# A nanobody against the loops of a DUF2958 domain

A protein loop offers a binder two kinds of chemistry at once. Exposed backbone needs hydrogen-bond partners to replace displaced water, while neighbouring nonpolar side chains need a surface to pack against. The site considered here, on an archaeal DUF2958 domain-containing protein, is largely loop and poses both problems to a nanobody. All structures and binding outcomes below are computed from modelled complexes, and none is measured.

Target sequence: MSRKFCDLSSKDLALLPALTFDHSCIGQEIIFMHLYNKKGMNWYLAEYGPISKRFFGFFENKTDGLTSGQCRYEEILAWAKKGPDWEPLIDESWRPVAAGEIPILVEYIKLMILQPDLT

Starting nanobody: QVQLQESGGGLVQPGGSLRLSCAASGSISSFYNMGWYRQPPGKQREWVATINSEDYTMYADSVKGRFAISRDNAKNTVYLQMNDLKPEDTAVYYCNASAEDSSSWGQGTQVTVSS

Folding the sequences together gives this model.
């Protein structure tokens, strides 16, 4: 059985590096942790700020597709309130890998490079 | 802000060893995550190894058993011992360290494994 996101310790979270403000080479971001739920949501987490309690990463769901940016620890935690199928689970088989080597993220990263968010 | 400086890179033959050092301008006891990364020529950056403040370590599969990360708080330095080097290990090696909410990168040191 996969562990629940809510069961992560501060020691587990300390294996992610802290936040950076320069994501100009977003394909080089290492995804240290993958979460999923039974409703098809996926969290690809690269960085964690223990003071702000925010992750940086990529987020997938059926409604919005793929997005990236910061997400609060409590926002991920809150999905469990919708029911047991919504509970974020830890992918225990995950091995750290660059975002640019994850197929579903590759297409999103290409689109970001061609159409940057802000000037 | 803490500055990091890598050293110990160079040219080495296959099967050889190198020890990389990452010296910090301040105390490394405040860093809860320190890591080594590398960028091979023409490729994306790769994660190599991580050590946390409790000395737990993780390694990429490609280096497990050959590389060892360690830290010396008295010298404010993190090390990467690289043994049984292969041409595939050729890269610029970077260290990274995290304190509070931010991380810092070193400037990199070149490692070239060639006969």
């Amino acid at each position: 059985m996969s562990r629940k996101f809510c069961d992560l310790s501060s020691k587990d979270l300390a294996l992610l590096p802290a936040l950076t403000f320069d994501h100009s080479c977003i394909g080089q971001e290492i995804i240290f942790m993958h979460l999923y739920n039974k409703k098809g949501m996926n969290w690809y987490l690269a960085e964690y700020g223990p003071i702000s309690k925010r992750f940086f990463g990529f987020f997938e769901n059926k409604t919005d597709g793929l997005t990236s940016g910061q997400c609060r620890y409590e926002e991920i935690l809150a999905w469990a309130k919708k029911g047991p199928d919504w509970e974020p689970l830890i992918d225990e088989s995950w091995r750290p890998v660059a975002a640019g080597e994850i197929p579903i993220l590759v297409e999103y990263i290409k689109l970001m490079i061609l159409q940057p968010d802000l000037t | 802000q803490v500055q990091l400086q890598e050293s110990g890179g160079g040219l080495v033959q296959p099967g050889g060893s190198l020890r990389l050092s990452c010296a910090a301008s301040g105390s490394i006891s405040s860093f809860y995550n320190m890591g080594w990364y590398r960028q091979p020529p023409g490729k994306q950056r790769e994660w190599v190894a991580t050590i946390n403040s409790e000395d737990y370590t993780m390694y990429a599969d490609s280096v497990k058993g050959r590389f060892a990360i360690s830290r010396d708080n008295a010298k404010n330095t993190v090390y990467l011992q690289m043994n049984d080097l292969k041409p595939e290990d050729t890269a610029v090696y970077y260290c990274n360290a995290s304190a509070e909410d931010s991380s810092s990168w070193g400037q990199g040191t070149q490692v070239t494994v060639s006969s």

Numbering is sequential along each chain and follows no antibody scheme. Each mutant is built from, and compared with, the best design so far, called the current lead.

## The CDR loops around the site

The first edit, Y32R, replaces a CDR1 tyrosine that rests against target Ala14 and Pro50. The predicted interface is far worse than that of the starting design. No reliable pose emerges, but a long, charged side chain plausibly suits this small nonpolar patch poorly.

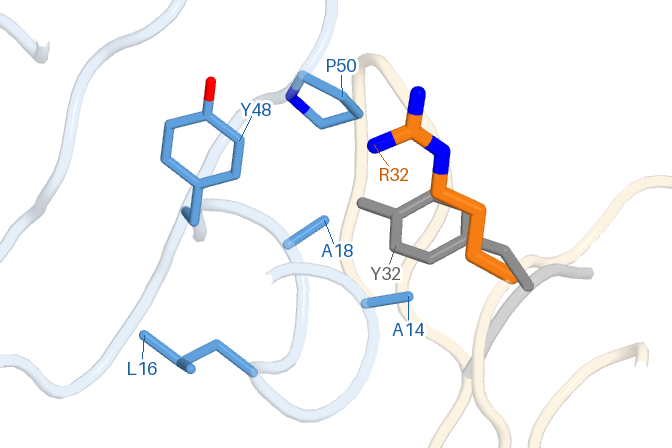
Y32R, laid onto the earlier pose, with the old side chain gray, the new one orange and target residues including Ala14 and Pro50 blue. These views use one predicted model apiece and draw its polar contacts as dashes; a bond that most other predictions lack is treated as absent in the text.

E54D+S102V alters a CDR2 glutamate that grazes target Lys11 and a CDR3 serine that grazes target Ala18 and Leu19. The mutant is predicted to gain affinity and becomes the current lead. Its Asp54 forms a salt bridge with target Lys11, and its Val102 packs against target Phe21. Either contact could explain the gain.

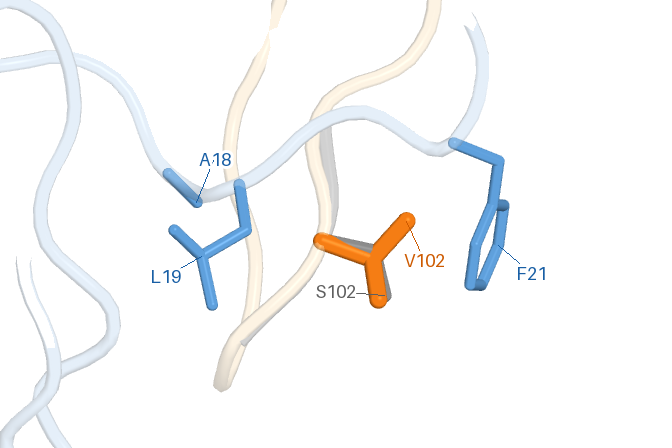
S102V beside target Ala18, Leu19 and Phe21.

D101Q+V102Y replaces that valine and its neighbour. Binder Asp101 lies against target Gly49, Ile51 and Ser52, hydrogen-bonding to the backbone of the last two and to the serine's side chain. The binder bearing both edits is predicted to underperform the current lead. Its Gln101 keeps a main-chain bond to target Leu19 but moves onto Phe21, which binder Tyr102 no longer covers. Losing the aspartate's network is a likely cost, though the tyrosine may contribute.

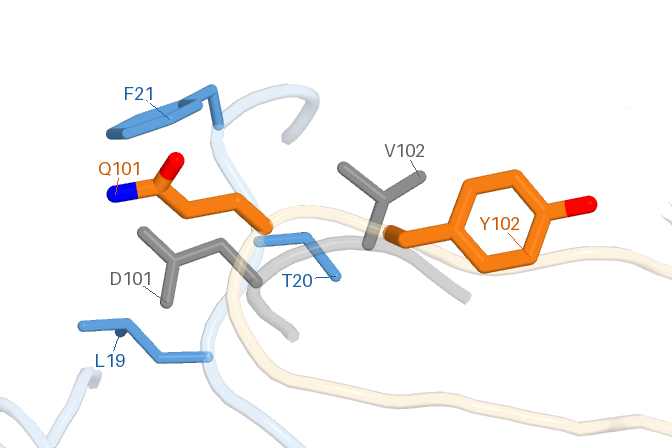
D101Q+V102Y near target Leu19, Thr20 and Phe21, with the old binder laid onto the new pose.

S103D changes a CDR3 serine that touches target Ala18 and hydrogen-bonds to the backbone there and at Leu19. In the model, this mutant binds worse. Its Asp103 settles against target Thr20 without those bonds, and binder Asp101 loses part of its network. A carboxylate cannot donate a hydrogen bond as a hydroxyl can, which may unsettle the loop.

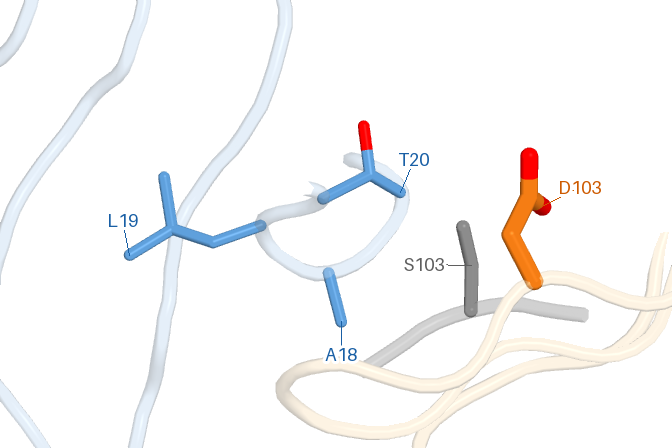
S103D beside target Ala18, Leu19 and Thr20.

Y32F+V102I removes the hydroxyl from the ring on target Ala14 and Pro50 and enlarges the valine on target Phe21. With these edits, the complex is expected to form about as readily, and the current lead stays. The ring keeps its partners and adds target Ala18, while the isoleucine leaves Phe21. Both edits may be neutral, or their effects may cancel.

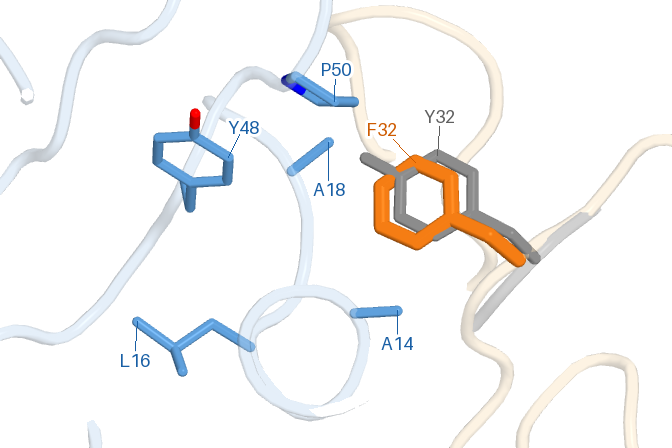
Y32F among target Ala14, Ala18 and Pro50.

Y59S+D101I changes a CDR2 tyrosine with no lasting target contact, along with the aspartate bonded to target Ile51 and Ser52. Assessed for binding, the mutant is predicted to hold far less strongly than the current lead. Its Ser59 also lacks a steady contact, while its Ile101 takes over target Phe21 from the valine. An isoleucine side chain cannot supply the lost hydrogen bonds, a probable cause, although Y59S could act indirectly.

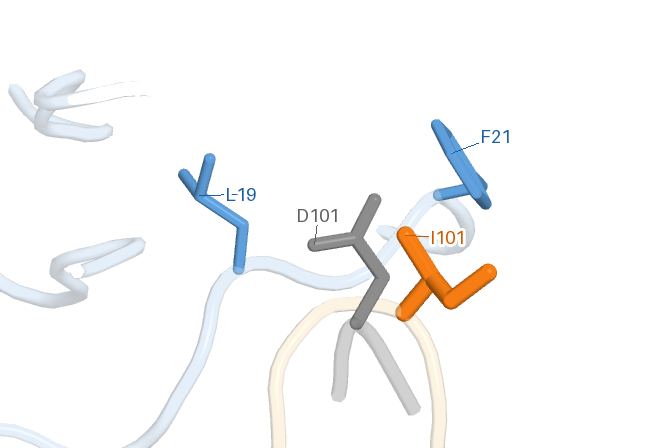
D101I near target Leu19 and Phe21, with the old binder laid onto the new pose.

## CDR1 and the target backbone

N33Q+N96Y enlarges two binder asparagines. The first hydrogen-bonds to the backbone of target Ala14, Leu15 and Leu16, and the second, in CDR3, skims target Pro17. The predicted interface is worse than that of the current lead. Both new side chains press on Pro17, and the bond to Ala14 disappears. The added bulk may disturb a close polar fit.

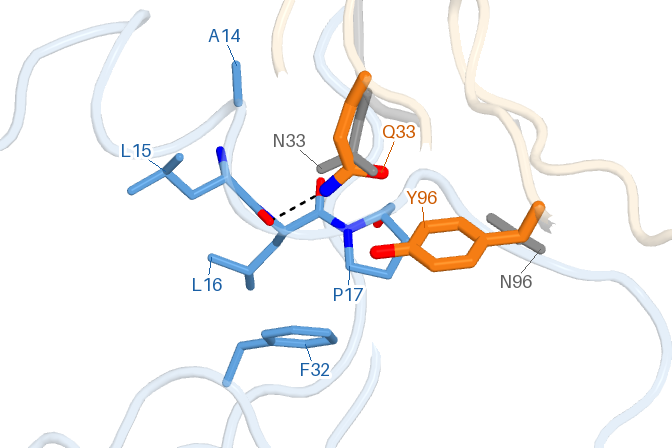
N33Q+N96Y beside target Ala14, Leu15, Leu16 and Pro17.

Y32N+N33S shrinks both the ring on target Ala14 and Pro50 and the adjacent backbone-binding asparagine. The mutant is expected to keep roughly the affinity of the current lead, which stays in place. Its Asn32 only brushes target Pro50, and its Ser33 retains just the bond to target Ala14. These sparser contacts do not explain the unchanged result.

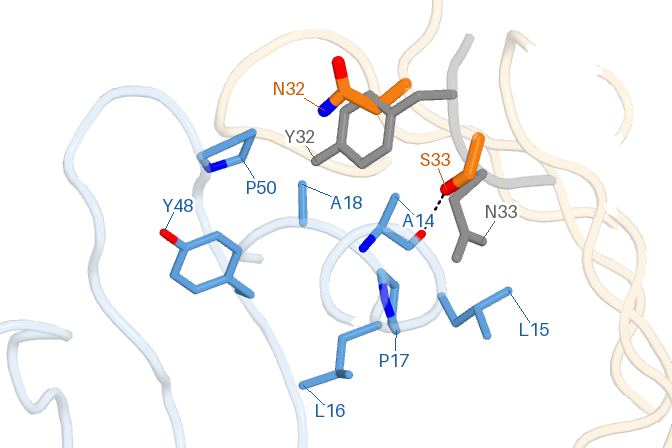
Y32N+N33S near target Ala14, Leu15, Leu16 and Pro50.

N33D+V102T puts a charge on that backbone-binding position and swaps the valine on target Phe21 for a polar residue of similar shape. The binder bearing this pair is predicted to fall far short of the current lead, and it cannot be placed with confidence. Aspartate lacks the donor group that asparagine, glutamine and serine can offer a backbone carbonyl, which may matter, but the threonine's share is unknown.

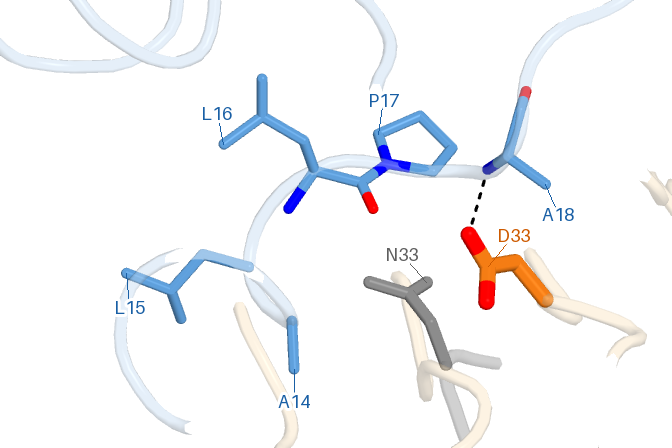
N33D beside target residues Ala14 through Ala18.

## The contacts at target Ala18 and Lys11

S98M replaces a CDR3 serine that sits against target Ala18 and hydrogen-bonds to its backbone. Put simply, the mutant is predicted to bind far worse. It has no dependable pose. Methionine removes the hydroxyl and probably needs more room than the site allows.

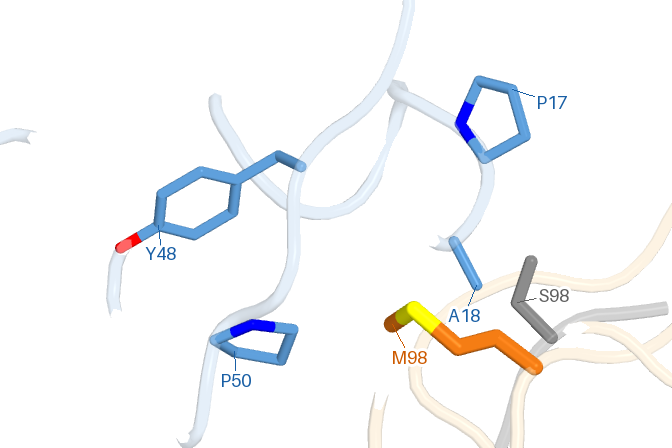
S98M among target Pro17, Ala18, Tyr48 and Pro50.

S98H exchanges the same serine on target Ala18 for a polar ring. Upon this edit, the complex is expected to form far less readily. The histidine contacts target Pro17, Ala18 and Pro50 and bonds to the backbone of Ala18 and Tyr48. However, binder Asn33 loses its bond to target Leu15, and the salt bridge to target Lys11 breaks. Accommodating the ring seems to cost more than its new contacts return.

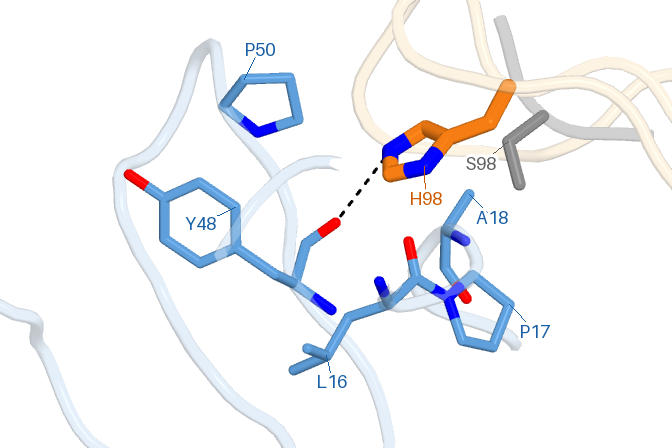
S98H among target Pro17, Ala18, Tyr48 and Pro50.

D54E restores the original glutamate in place of the aspartate paired with target Lys11. In predicted binding, the mutant is about as strong as the current lead, so the aspartate stays. The glutamate scarcely reaches the lysine, suggesting that the salt bridge is worth little. Because this mutant differs from the start only by S102V, that edit probably accounts for the earlier gain.

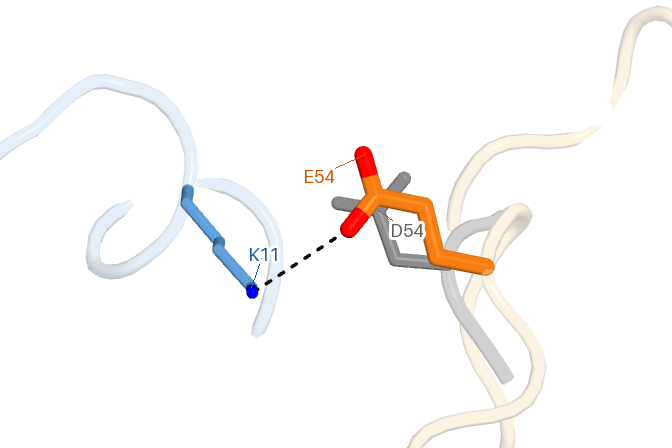
D54E beside target Lys11.

S98Y sets a large aromatic group where the serine meets target Ala18. The computed interface is far worse than that of the current lead. No trustworthy pose is found, and crowding is the likely explanation, as with methionine and histidine.

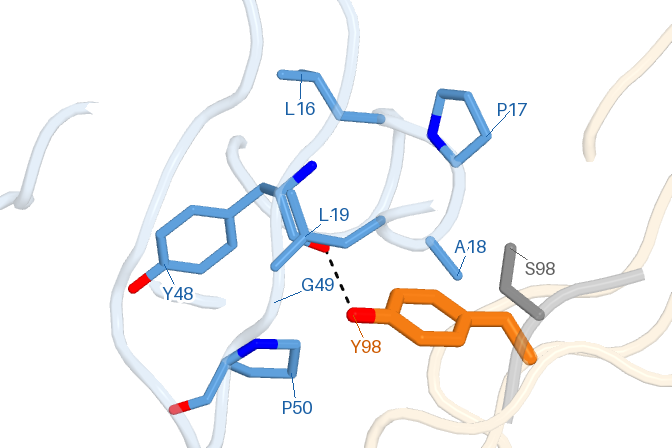
S98Y near target Pro17, Ala18, Tyr48 and Pro50.

S98V+D101Q alters both the serine on target Ala18 and the aspartate bonded to target Ile51 and Ser52. The mutant is predicted to lose a great deal of affinity, and its placement is uncertain. Branched valine may fit poorly where serine sits, but D101Q also appears in an earlier losing mutant, so neither edit takes sole blame.

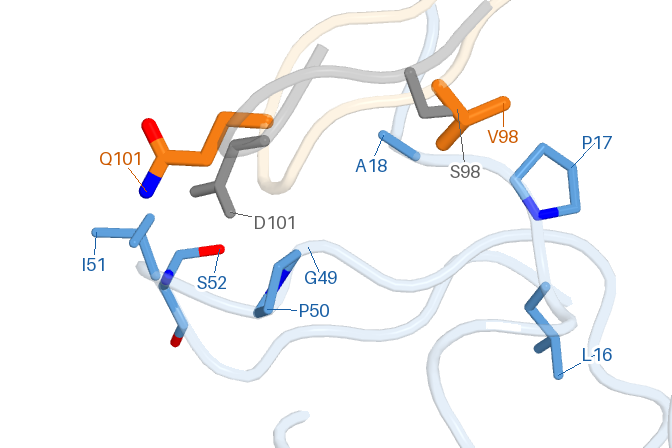
S98V+D101Q, laid onto the earlier pose, near target Ala18, Ile51 and Ser52.

## CDR2 and the tip of CDR3

N52T changes a CDR2 asparagine in marginal contact with target Leu15. The binder bearing it is predicted to outperform the current lead and takes its place. Its Thr52 only grazes target Ala14 and Leu15, so direct contacts do not explain the gain. The branched side chain may help to shape the loop.

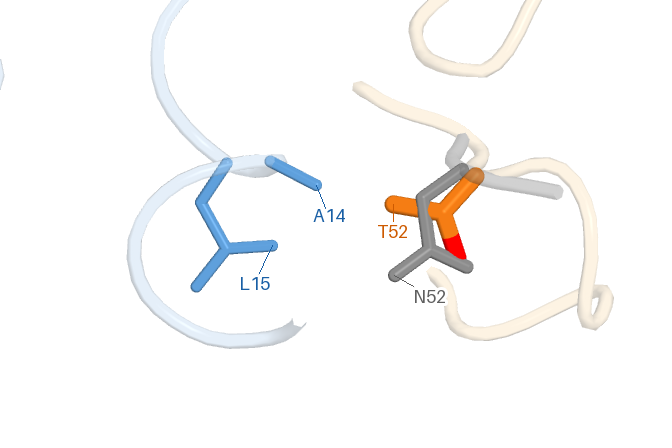
N52T beside target Ala14 and Leu15.

N96T+D101S replaces the asparagine skimming target Pro17 and the aspartate held against target Gly49, Ile51 and Ser52. Here the prediction is weaker binding. The threonine finds no steady partner, and the serine merely brushes target Ala18 and Leu19, without even the main-chain bond. Loss of the aspartate's network is again the likely reason, though N96T is not tested alone.

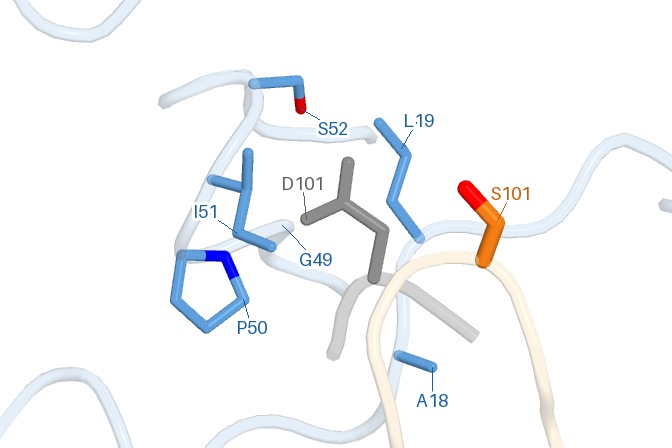
D101S near target Leu19, Gly49, Ile51 and Ser52.

T52N+V102E reverts the threonine near target Ala14 and Leu15 and replaces the valine on target Phe21 with an acid. With these edits, the complex is expected to form less readily. The asparagine lightly touches target Lys11, and the glutamate still lies against Phe21. Undoing N52T could alone explain the loss, so the effect of the charge is unresolved.

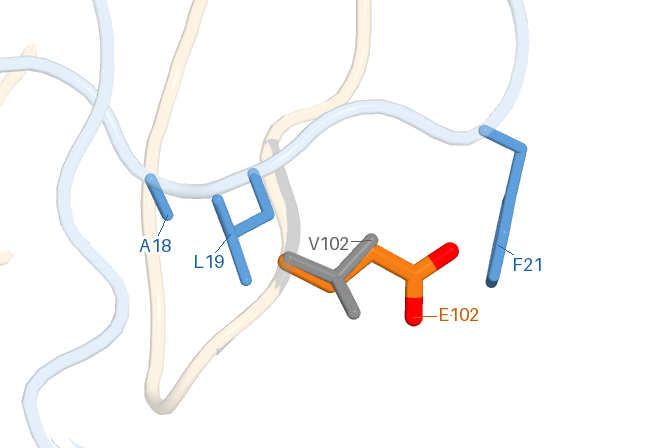
V102E beside target Ala18, Leu19 and Phe21.

## The whole interface

The best design carries N52T+E54D+S102V. It is predicted to bind far better than the start, with a confidently modelled interface.

Final nanobody: QVQLQESGGGLVQPGGSLRLSCAASGSISSFYNMGWYRQPPGKQREWVATITSDDYTMYADSVKGRFAISRDNAKNTVYLQMNDLKPEDTAVYYCNASAEDVSSWGQGTQVTVSS

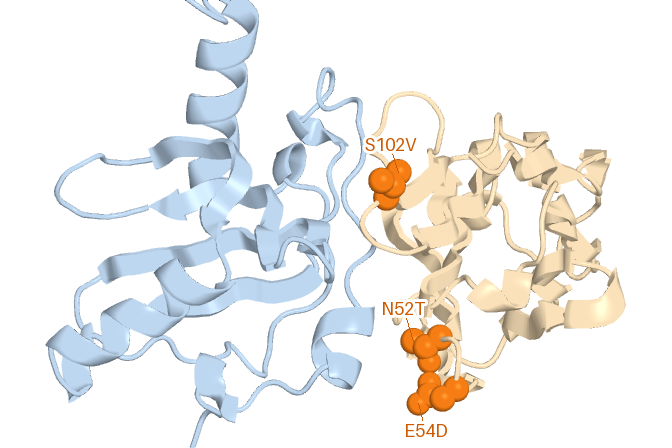
The final complex, with the target pale blue, the binder pale orange and the side chains changed by N52T+E54D+S102V as orange spheres.

The predictions favor a binder that meets this target's exposed backbone with short polar side chains. In CDR3, these are Ser98 and Ser103 at target Ala18 and Leu19, and Asp101 at target Ile51 and Ser52, although the aspartate is changed only in paired edits. Valine is favored at binder position 102, perhaps for its compact nonpolar fit beside target Phe21, and threonine at position 52 for reasons the contacts leave open. Either acid serves at binder position 54, and CDR1 tolerates some neutral replacements at positions 32 and 33.

The binder's framework supplies further contacts, whose importance is untested. Its Tyr37 and Trp47 cover target Ile30 and Phe32, its Arg45 meets target Gln28, and its Asp61 pairs with target Arg95.

The predictions argue against bulk at binder position 98, arginine at 32, aspartate at 103 and, less certainly, aspartate at 33 or any replacement of Asp101. On this surface they favor preserving close hydrogen bonds to the backbone over adding contacts with larger side chains.